A binder for this site has to cover greasy surface while accommodating the charges scattered around it. The target, a phage gp6-like head-tail connector protein from Paenibacillus, presents methionine, proline and leucine on its helices, alongside lysine, arginine and aspartate. A nearby stretch of loop and strand adds more hydrophobic and acidic groups.

Target sequence: MLATVSQLKRMLYIPETDNSQDVDLILALSAATTAIEGHCNRTFGKGDYTERRSGTDSKYLALRHFPIDAITDITGPHGPILDYSALDDGILFRPEGWPRGEYAISATYTGGYVLPSDTQGAEPSTLPKTLEMACLMLAKMIHTGQWGKVSERIDGEYSVTYAKAERDTDLPPPIQALCDRHVWRLG

The starting design, a 94-residue minibinder: SPRVVSRLTYRHRDKTLIIDRLAIDDPDYALLRIILRRNLGDGEAEVIFVFGDFRVPREEAVELILDLLDILSDKWGLDYAELAAQYRAWAAAQ

At the start, the binder's Phe49, Phe51 and Phe54 reach from its strands to the target's helices. The binder's own helix lays Leu68, Ile71, Leu72 and Trp76 against the target's Pro173 to Arg181 stretch. Every structure and outcome described here comes from computational prediction, and none has been measured.

## Arg33 to Glu

Changing Arg33 to Glu in the binder's third strand is predicted to be tolerated. The arginine forms a salt bridge with the target's Asp155, whereas glutamate finds no lasting partner. Since even a charge reversal makes little difference, that bridge probably contributes little. The starting design remains the running best.

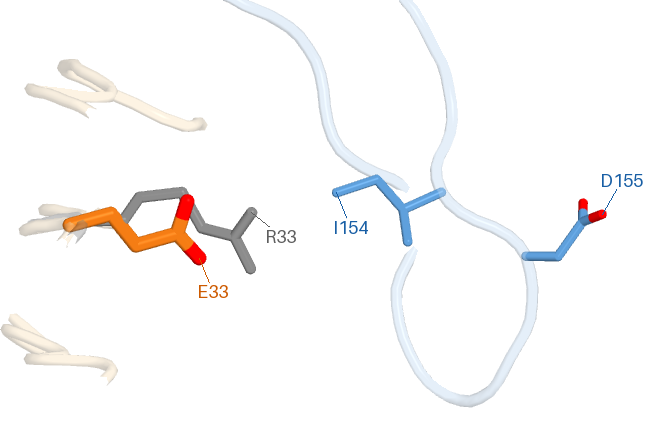
Arg33 to Glu, with the old side chain in gray, the new one in orange and the target's Ile154 and Asp155 in blue. The close-ups each come from a single predicted structure, whose polar contacts are dashed; the text follows the consensus of the predictions, so the two can differ.

## Phe54 to Leu

In the fifth strand, Phe54 to Leu is disfavored by the calculation and is dropped. The ring touches the target's Met11 and Met133, but leucine reaches only Met133. The binder's Asp53 also loses its bonds to the target's Lys140, although new polar contacts form elsewhere. A broad aromatic face seems better suited to spanning two flexible methionines.

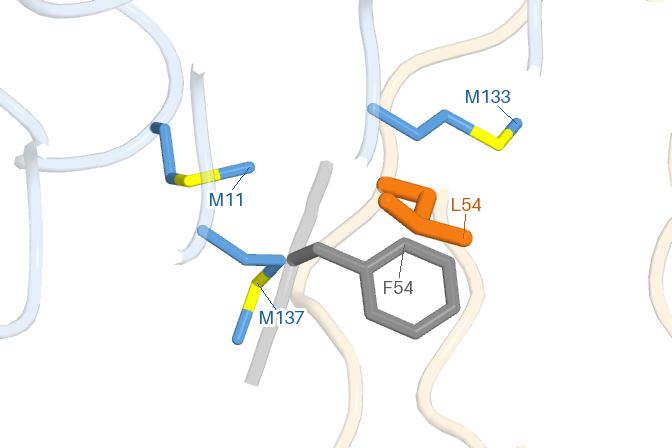
Phe54 to Leu, beside the target's Met11, Met133 and Met137.

## Val50 to Gln

Predicted affinity increases with Val50 to Gln in the fourth strand, and this variant becomes the running best. Valine rests against the target's Ile154, while glutamine only grazes Met137. Elsewhere some contacts lapse, and the binder's Pro2 and Asp53 pick up the target's Tyr13. The benefit may lie in that rearrangement, as glutamine's own contact does not explain it.

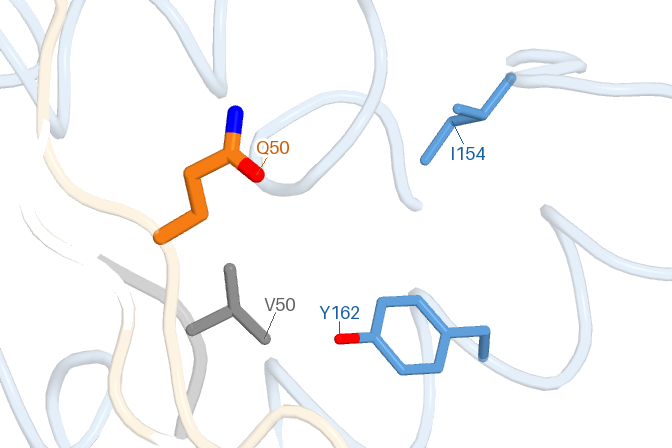
Val50 to Gln, with the target's Ile154 and Tyr162.

## Asp53 to Pro

Asp53 to Pro, in the loop between the fourth and fifth strands, is predicted to be severely damaging and is discarded. Aspartate lies against the target's Tyr13 and hydrogen-bonds to it. With proline, the binder cannot be placed reliably. Proline removes the polar side chain and restricts the backbone, and either could upset this turn.

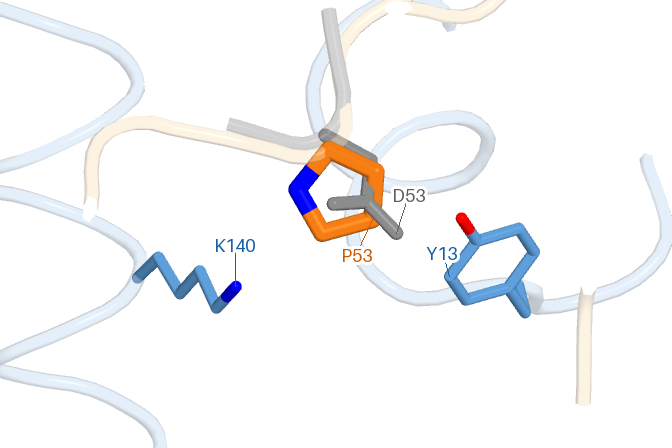
Asp53 to Pro, laid onto the earlier design's pose, with the target's Tyr13 and Lys140.

## Ile71 to Tyr

On the binder's helix, Ile71 to Tyr is computed to be highly unfavorable, so isoleucine stays. It nestles among the target's Thr130, Ala177, Leu178 and Arg181, and the tyrosine variant yields no trustworthy binding arrangement. A long ring with a polar tip may simply not fit this hollow.

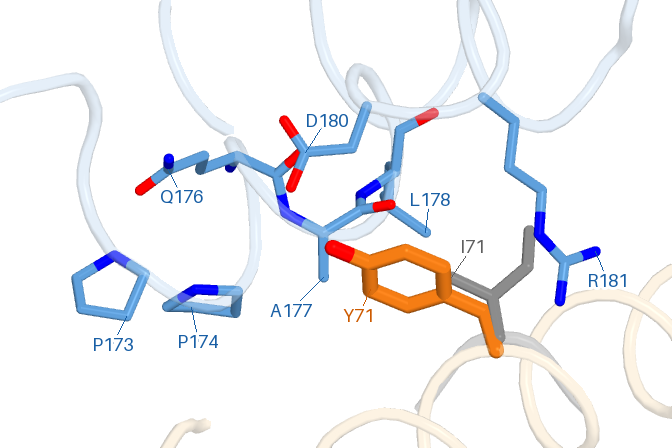
Ile71 to Tyr, overlaid on the earlier pose, with target residues including Ala177, Leu178 and Arg181.

## Ile71 to Leu

With Ile71 to Leu, predicted affinity decreases sharply, and the edit is set aside. The model again fails to settle on a complex, although leucine matches isoleucine in size and greasiness. Taken with the tyrosine result, this suggests that shape matters, with isoleucine's branch near the backbone suiting the space by the target's Thr130 and Leu178.

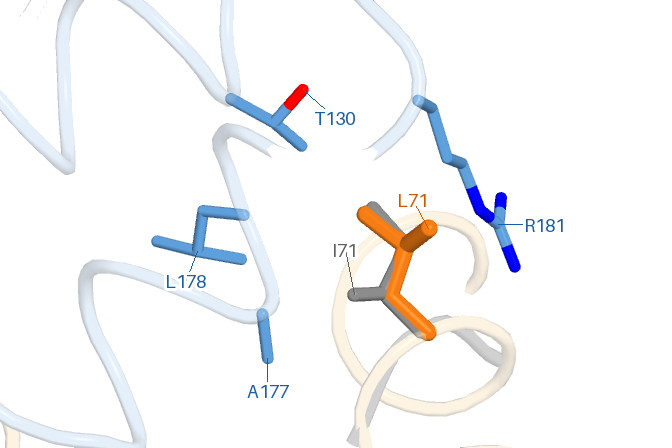
Ile71 to Leu, overlaid on the earlier pose, with the target's Thr130, Ala177, Leu178 and Arg181.

## Ile24 to Asp

The loop edit Ile24 to Asp is predicted to be advantageous and joins Gln50 in the running best. Isoleucine has no stable contact, whereas aspartate sits against the target's Tyr13 and hydrogen-bonds to it. A carboxylate is a natural partner for a tyrosine hydroxyl. The whole binder also shifts, bringing its Tyr29 onto the target's Arg10 and its Phe51 onto Met133, while its Pro2 contact and Asp53 hydrogen bond with Tyr13 lapse. The gain may therefore reflect more than one new bond.

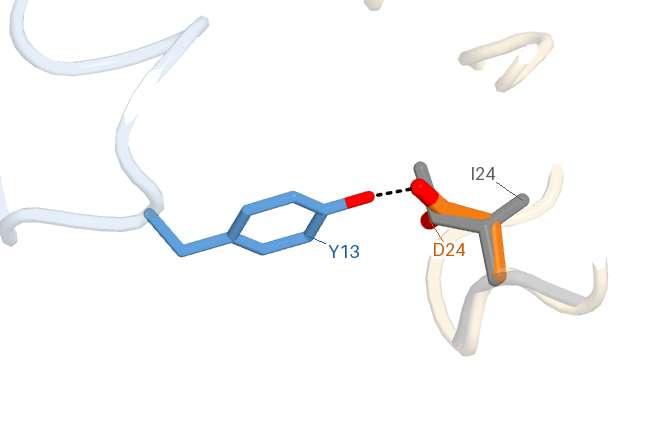
Ile24 to Asp at the target's Tyr13, with the old binder laid onto the new pose.

## Glu46 to Ile

The calculation disfavors Glu46 to Ile in the fourth strand, and glutamate is kept. Both side chains only brush the target's Thr161, and the binder's Arg37 even gains a contact with the target's Tyr158. These contacts leave the decline unexplained.

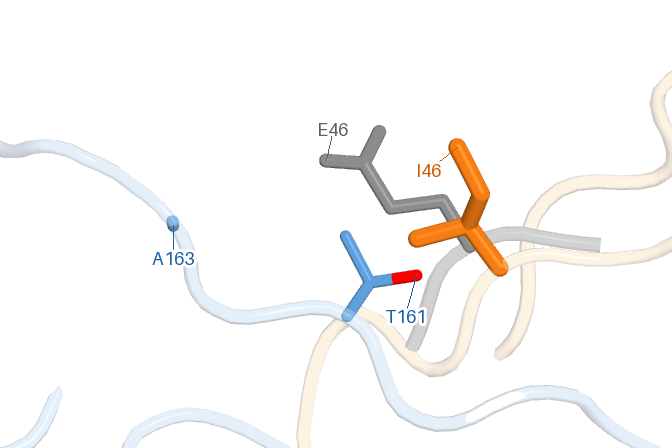
Glu46 to Ile, near the target's Thr161 and Ala163.

## Asp70 to Leu

Asp70 to Leu, on the helix, is predicted to be very damaging and is not carried forward. Aspartate makes glancing contact with the target's Arg181. Leucine makes no steady contact, and the binder's neighboring Ile71 loses its hold on that arginine too. The negative charge may help keep Arg181 positioned over the hydrophobic patch.

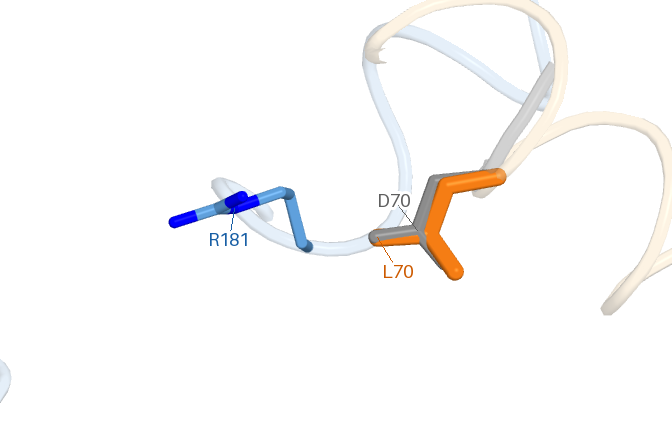
Asp70 to Leu, with the target's Arg181.

## Val47 to Leu

In the fourth strand, Val47 to Leu is computed to be unfavorable, leaving the running best unchanged. Both residues lie against the target's Val160 and Tyr162, and the leucine variant adds backbone hydrogen bonds to Thr161 and Ala163. The contacts offer no reason for the loss, though valine's stronger preference for strands could play a part.

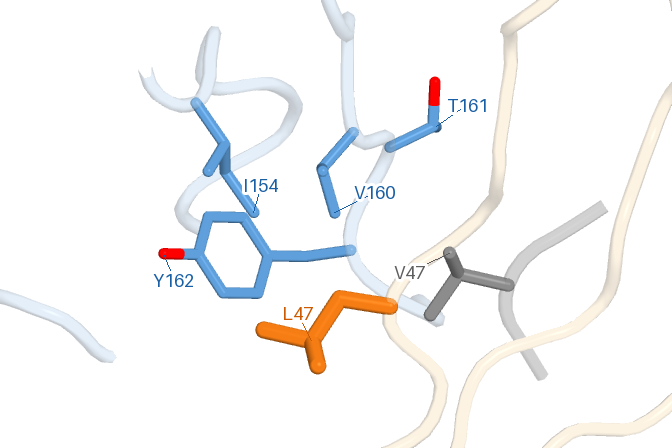
Val47 to Leu, with the target's Ile154, Val160, Thr161 and Tyr162.

## Arg55 to Val

Predicted affinity decreases steeply with Arg55 to Val in the fifth strand, so arginine stays. It stretches across the target's Met11 and Tyr13 and hydrogen-bonds to the tyrosine, while valine touches only Arg10. The binder's Asp24, Phe54 and Leu72 also lose some packing. Arginine's long stem and polar tip appear to do a job that a short branched residue cannot.

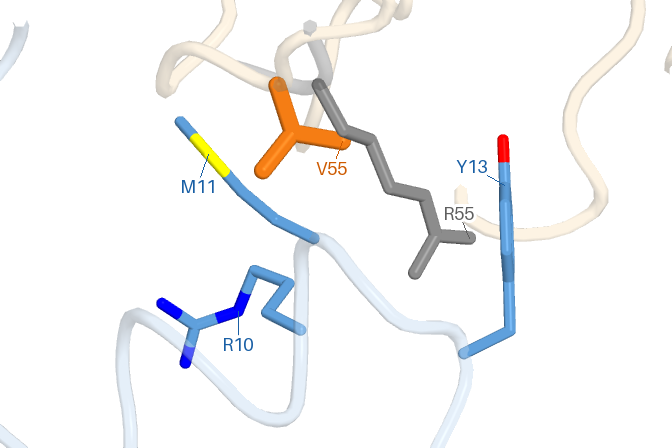
Arg55 to Val, beside the target's Arg10, Met11 and Tyr13.

## Val47 to Phe

Val47 to Phe is disfavored by the calculation and is left behind. The ring keeps valine's partners on the target, Val160 and Tyr162, and a backbone hydrogen bond to Ala163 appears. As with leucine, extra bulk finds no new packing partner, which hints that a compact, strand-friendly residue suits this position.

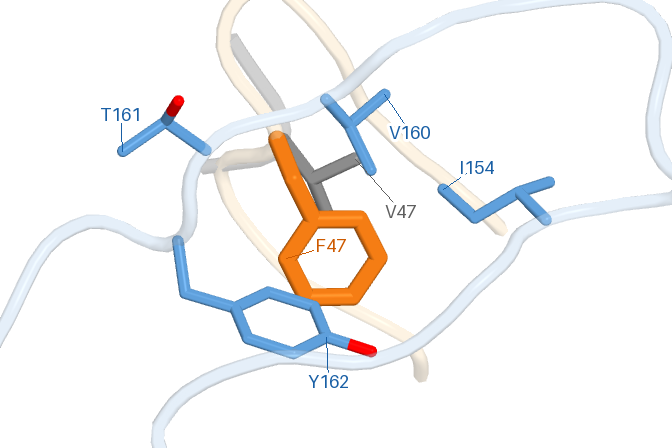
Val47 to Phe, with the target's Ile154, Val160, Thr161 and Tyr162.

## Glu46 to Ser

Glu46 to Ser is computed to be neutral, and the running best stands. Serine gives up the faint contact with the target's Thr161, while elsewhere the binder's Asp70 forms a salt bridge with the target's Arg181. The glutamate side chain seems to add little to the interface.

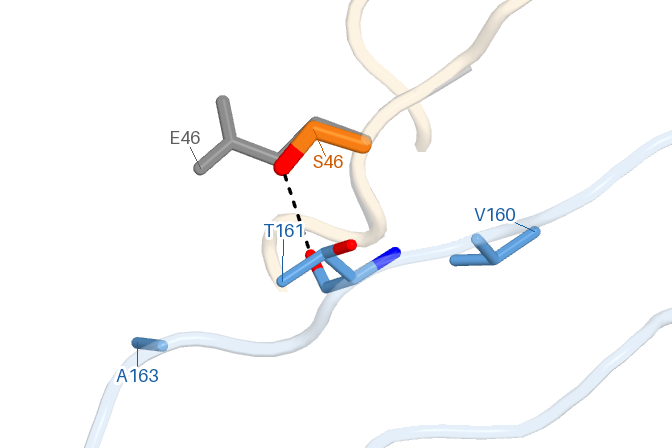
Glu46 to Ser, near the target's Val160, Thr161 and Ala163.

## Leu72 to Phe

On the helix, Leu72 to Phe is favored by the calculation and enters the running best alongside Asp24 and Gln50. Leucine meets only the target's Pro174, while phenylalanine also covers Ala177 and Leu178. The larger ring probably fills spare room over this nonpolar face and shields more of it from water.

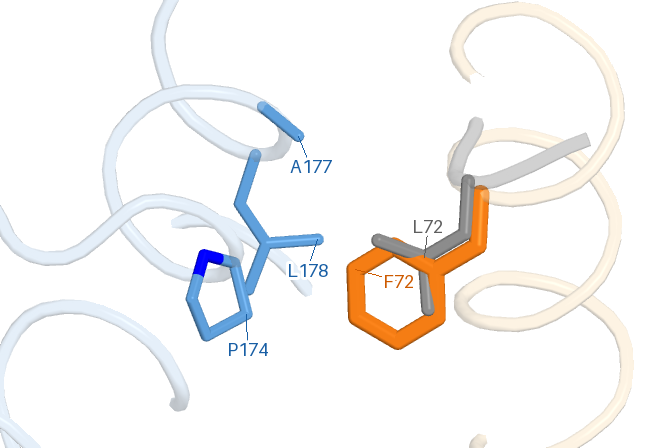
Leu72 to Phe, with the target's Pro174, Ala177 and Leu178.

## Asp67 to Asn

Predicted affinity hardly moves with Asp67 to Asn, also on the helix, and the edit is not adopted. Either residue just skims the target's Thr130. The two have nearly the same shape, so the result suggests that the charge here is dispensable.

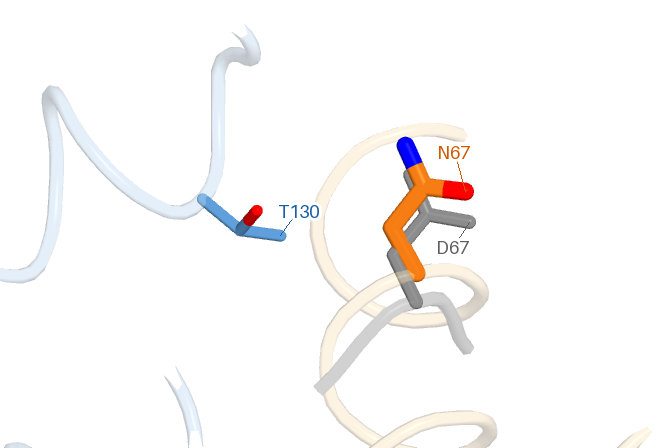
Asp67 to Asn, beside the target's Thr130.

## Gln50 to Trp

Gln50 to Trp is predicted to be tolerated without a clear gain, so glutamine remains. It lightly touches the target's Ile154 and Pro174, and tryptophan adds only an equally faint contact with Tyr162. Even this large ring apparently finds no snug seat.

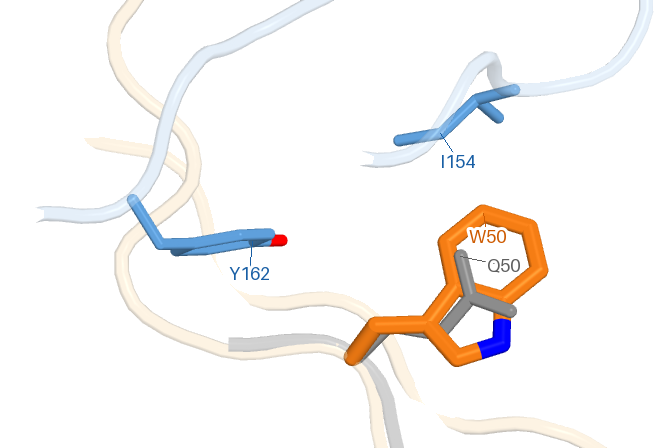
Gln50 to Trp, with the target's Ile154 and Tyr162.

## Phe72 to Ala

The calculation strongly disfavors Phe72 to Ala, and the ring is retained. A methyl group can hardly replace its coverage of the target's Pro174, Ala177 and Leu178, and no dependable complex emerges. The order of alanine, leucine and phenylalanine is consistent with a position that rewards hydrophobic bulk.

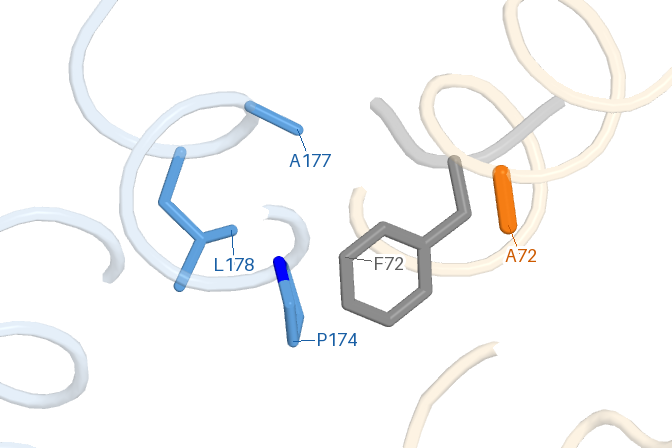
Phe72 to Ala, with the target's Pro174, Ala177 and Leu178.

## Glu46 to Asn

Glu46 to Asn leaves predicted affinity about level and is not taken up. Glutamate grazes the target's Thr161 and Ala163, while asparagine has no persistent contact. With serine and asparagine tolerated and isoleucine disfavored, this peripheral position may prefer a polar residue.

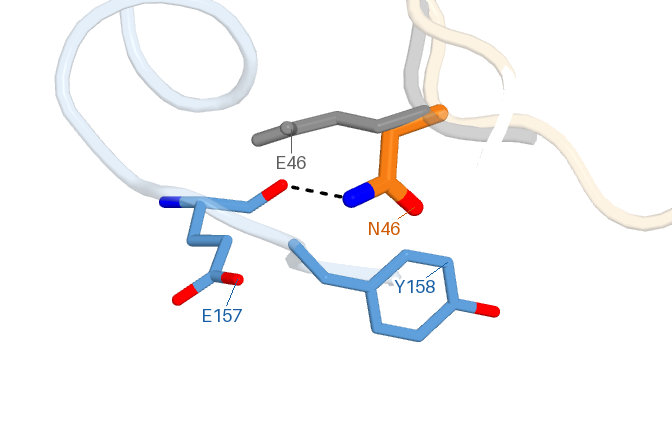
Glu46 to Asn, with the old binder laid onto the new pose and the target's Glu157 and Tyr158 drawn.

## What the target wants

The best design overall combines Ile24 to Asp, Val50 to Gln and Leu72 to Phe. The calculation strongly favors it over the start and predicts its interface with confidence.

Final sequence: SPRVVSRLTYRHRDKTLIIDRLADDDPDYALLRIILRRNLGDGEAEVIFQFGDFRVPREEAVELILDLLDIFSDKWGLDYAELAAQYRAWAAAQ

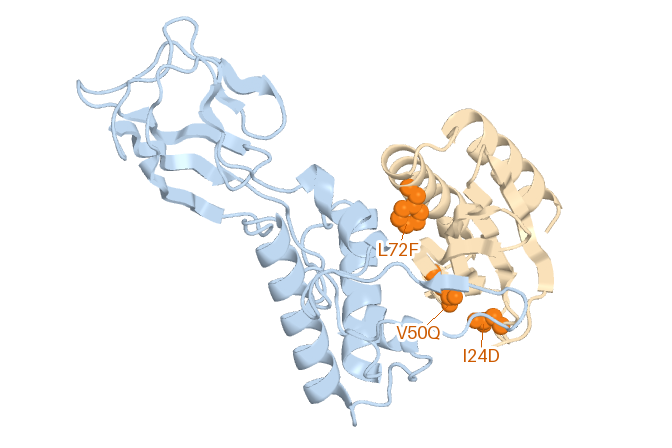
The final complex, with the target in pale blue, the binder in pale orange and side chains that differ from the start as orange spheres.

The predictions favor a closely fitted hydrophobic center. The binder's Phe72 covers the target's Pro174, Ala177 and Leu178, its Phe54 spans the target's methionines, and its Ile71 fills the hollow beside the target's Thr130. The binder's Phe49, Phe51, Leu68 and Trp76 complete this surface, though no variant tests them. Against the target's strand, compact Val47 is preferred, and in the final model it makes backbone hydrogen bonds to the target's Thr161 and Ala163 without any extra bulk.

Around that center, the predictions favor particular polar partners: the binder's Asp24 and Arg55 at the target's Tyr13, its Asp53 in the turn by the target's Lys140, and its Asp70 near the target's Arg181. Binder position 50 does about equally well with glutamine or tryptophan. Positions 33, 46 and 67 accept the polar replacements tried.

They argue against shrinking the rings at binder positions 54 and 72, reshaping Ile71, enlarging Val47 or putting proline at 53. They also disfavor the hydrophobic replacements tried at 46, 55 and 70, so added grease is expected to help only where the target offers nonpolar surface and room to reach it.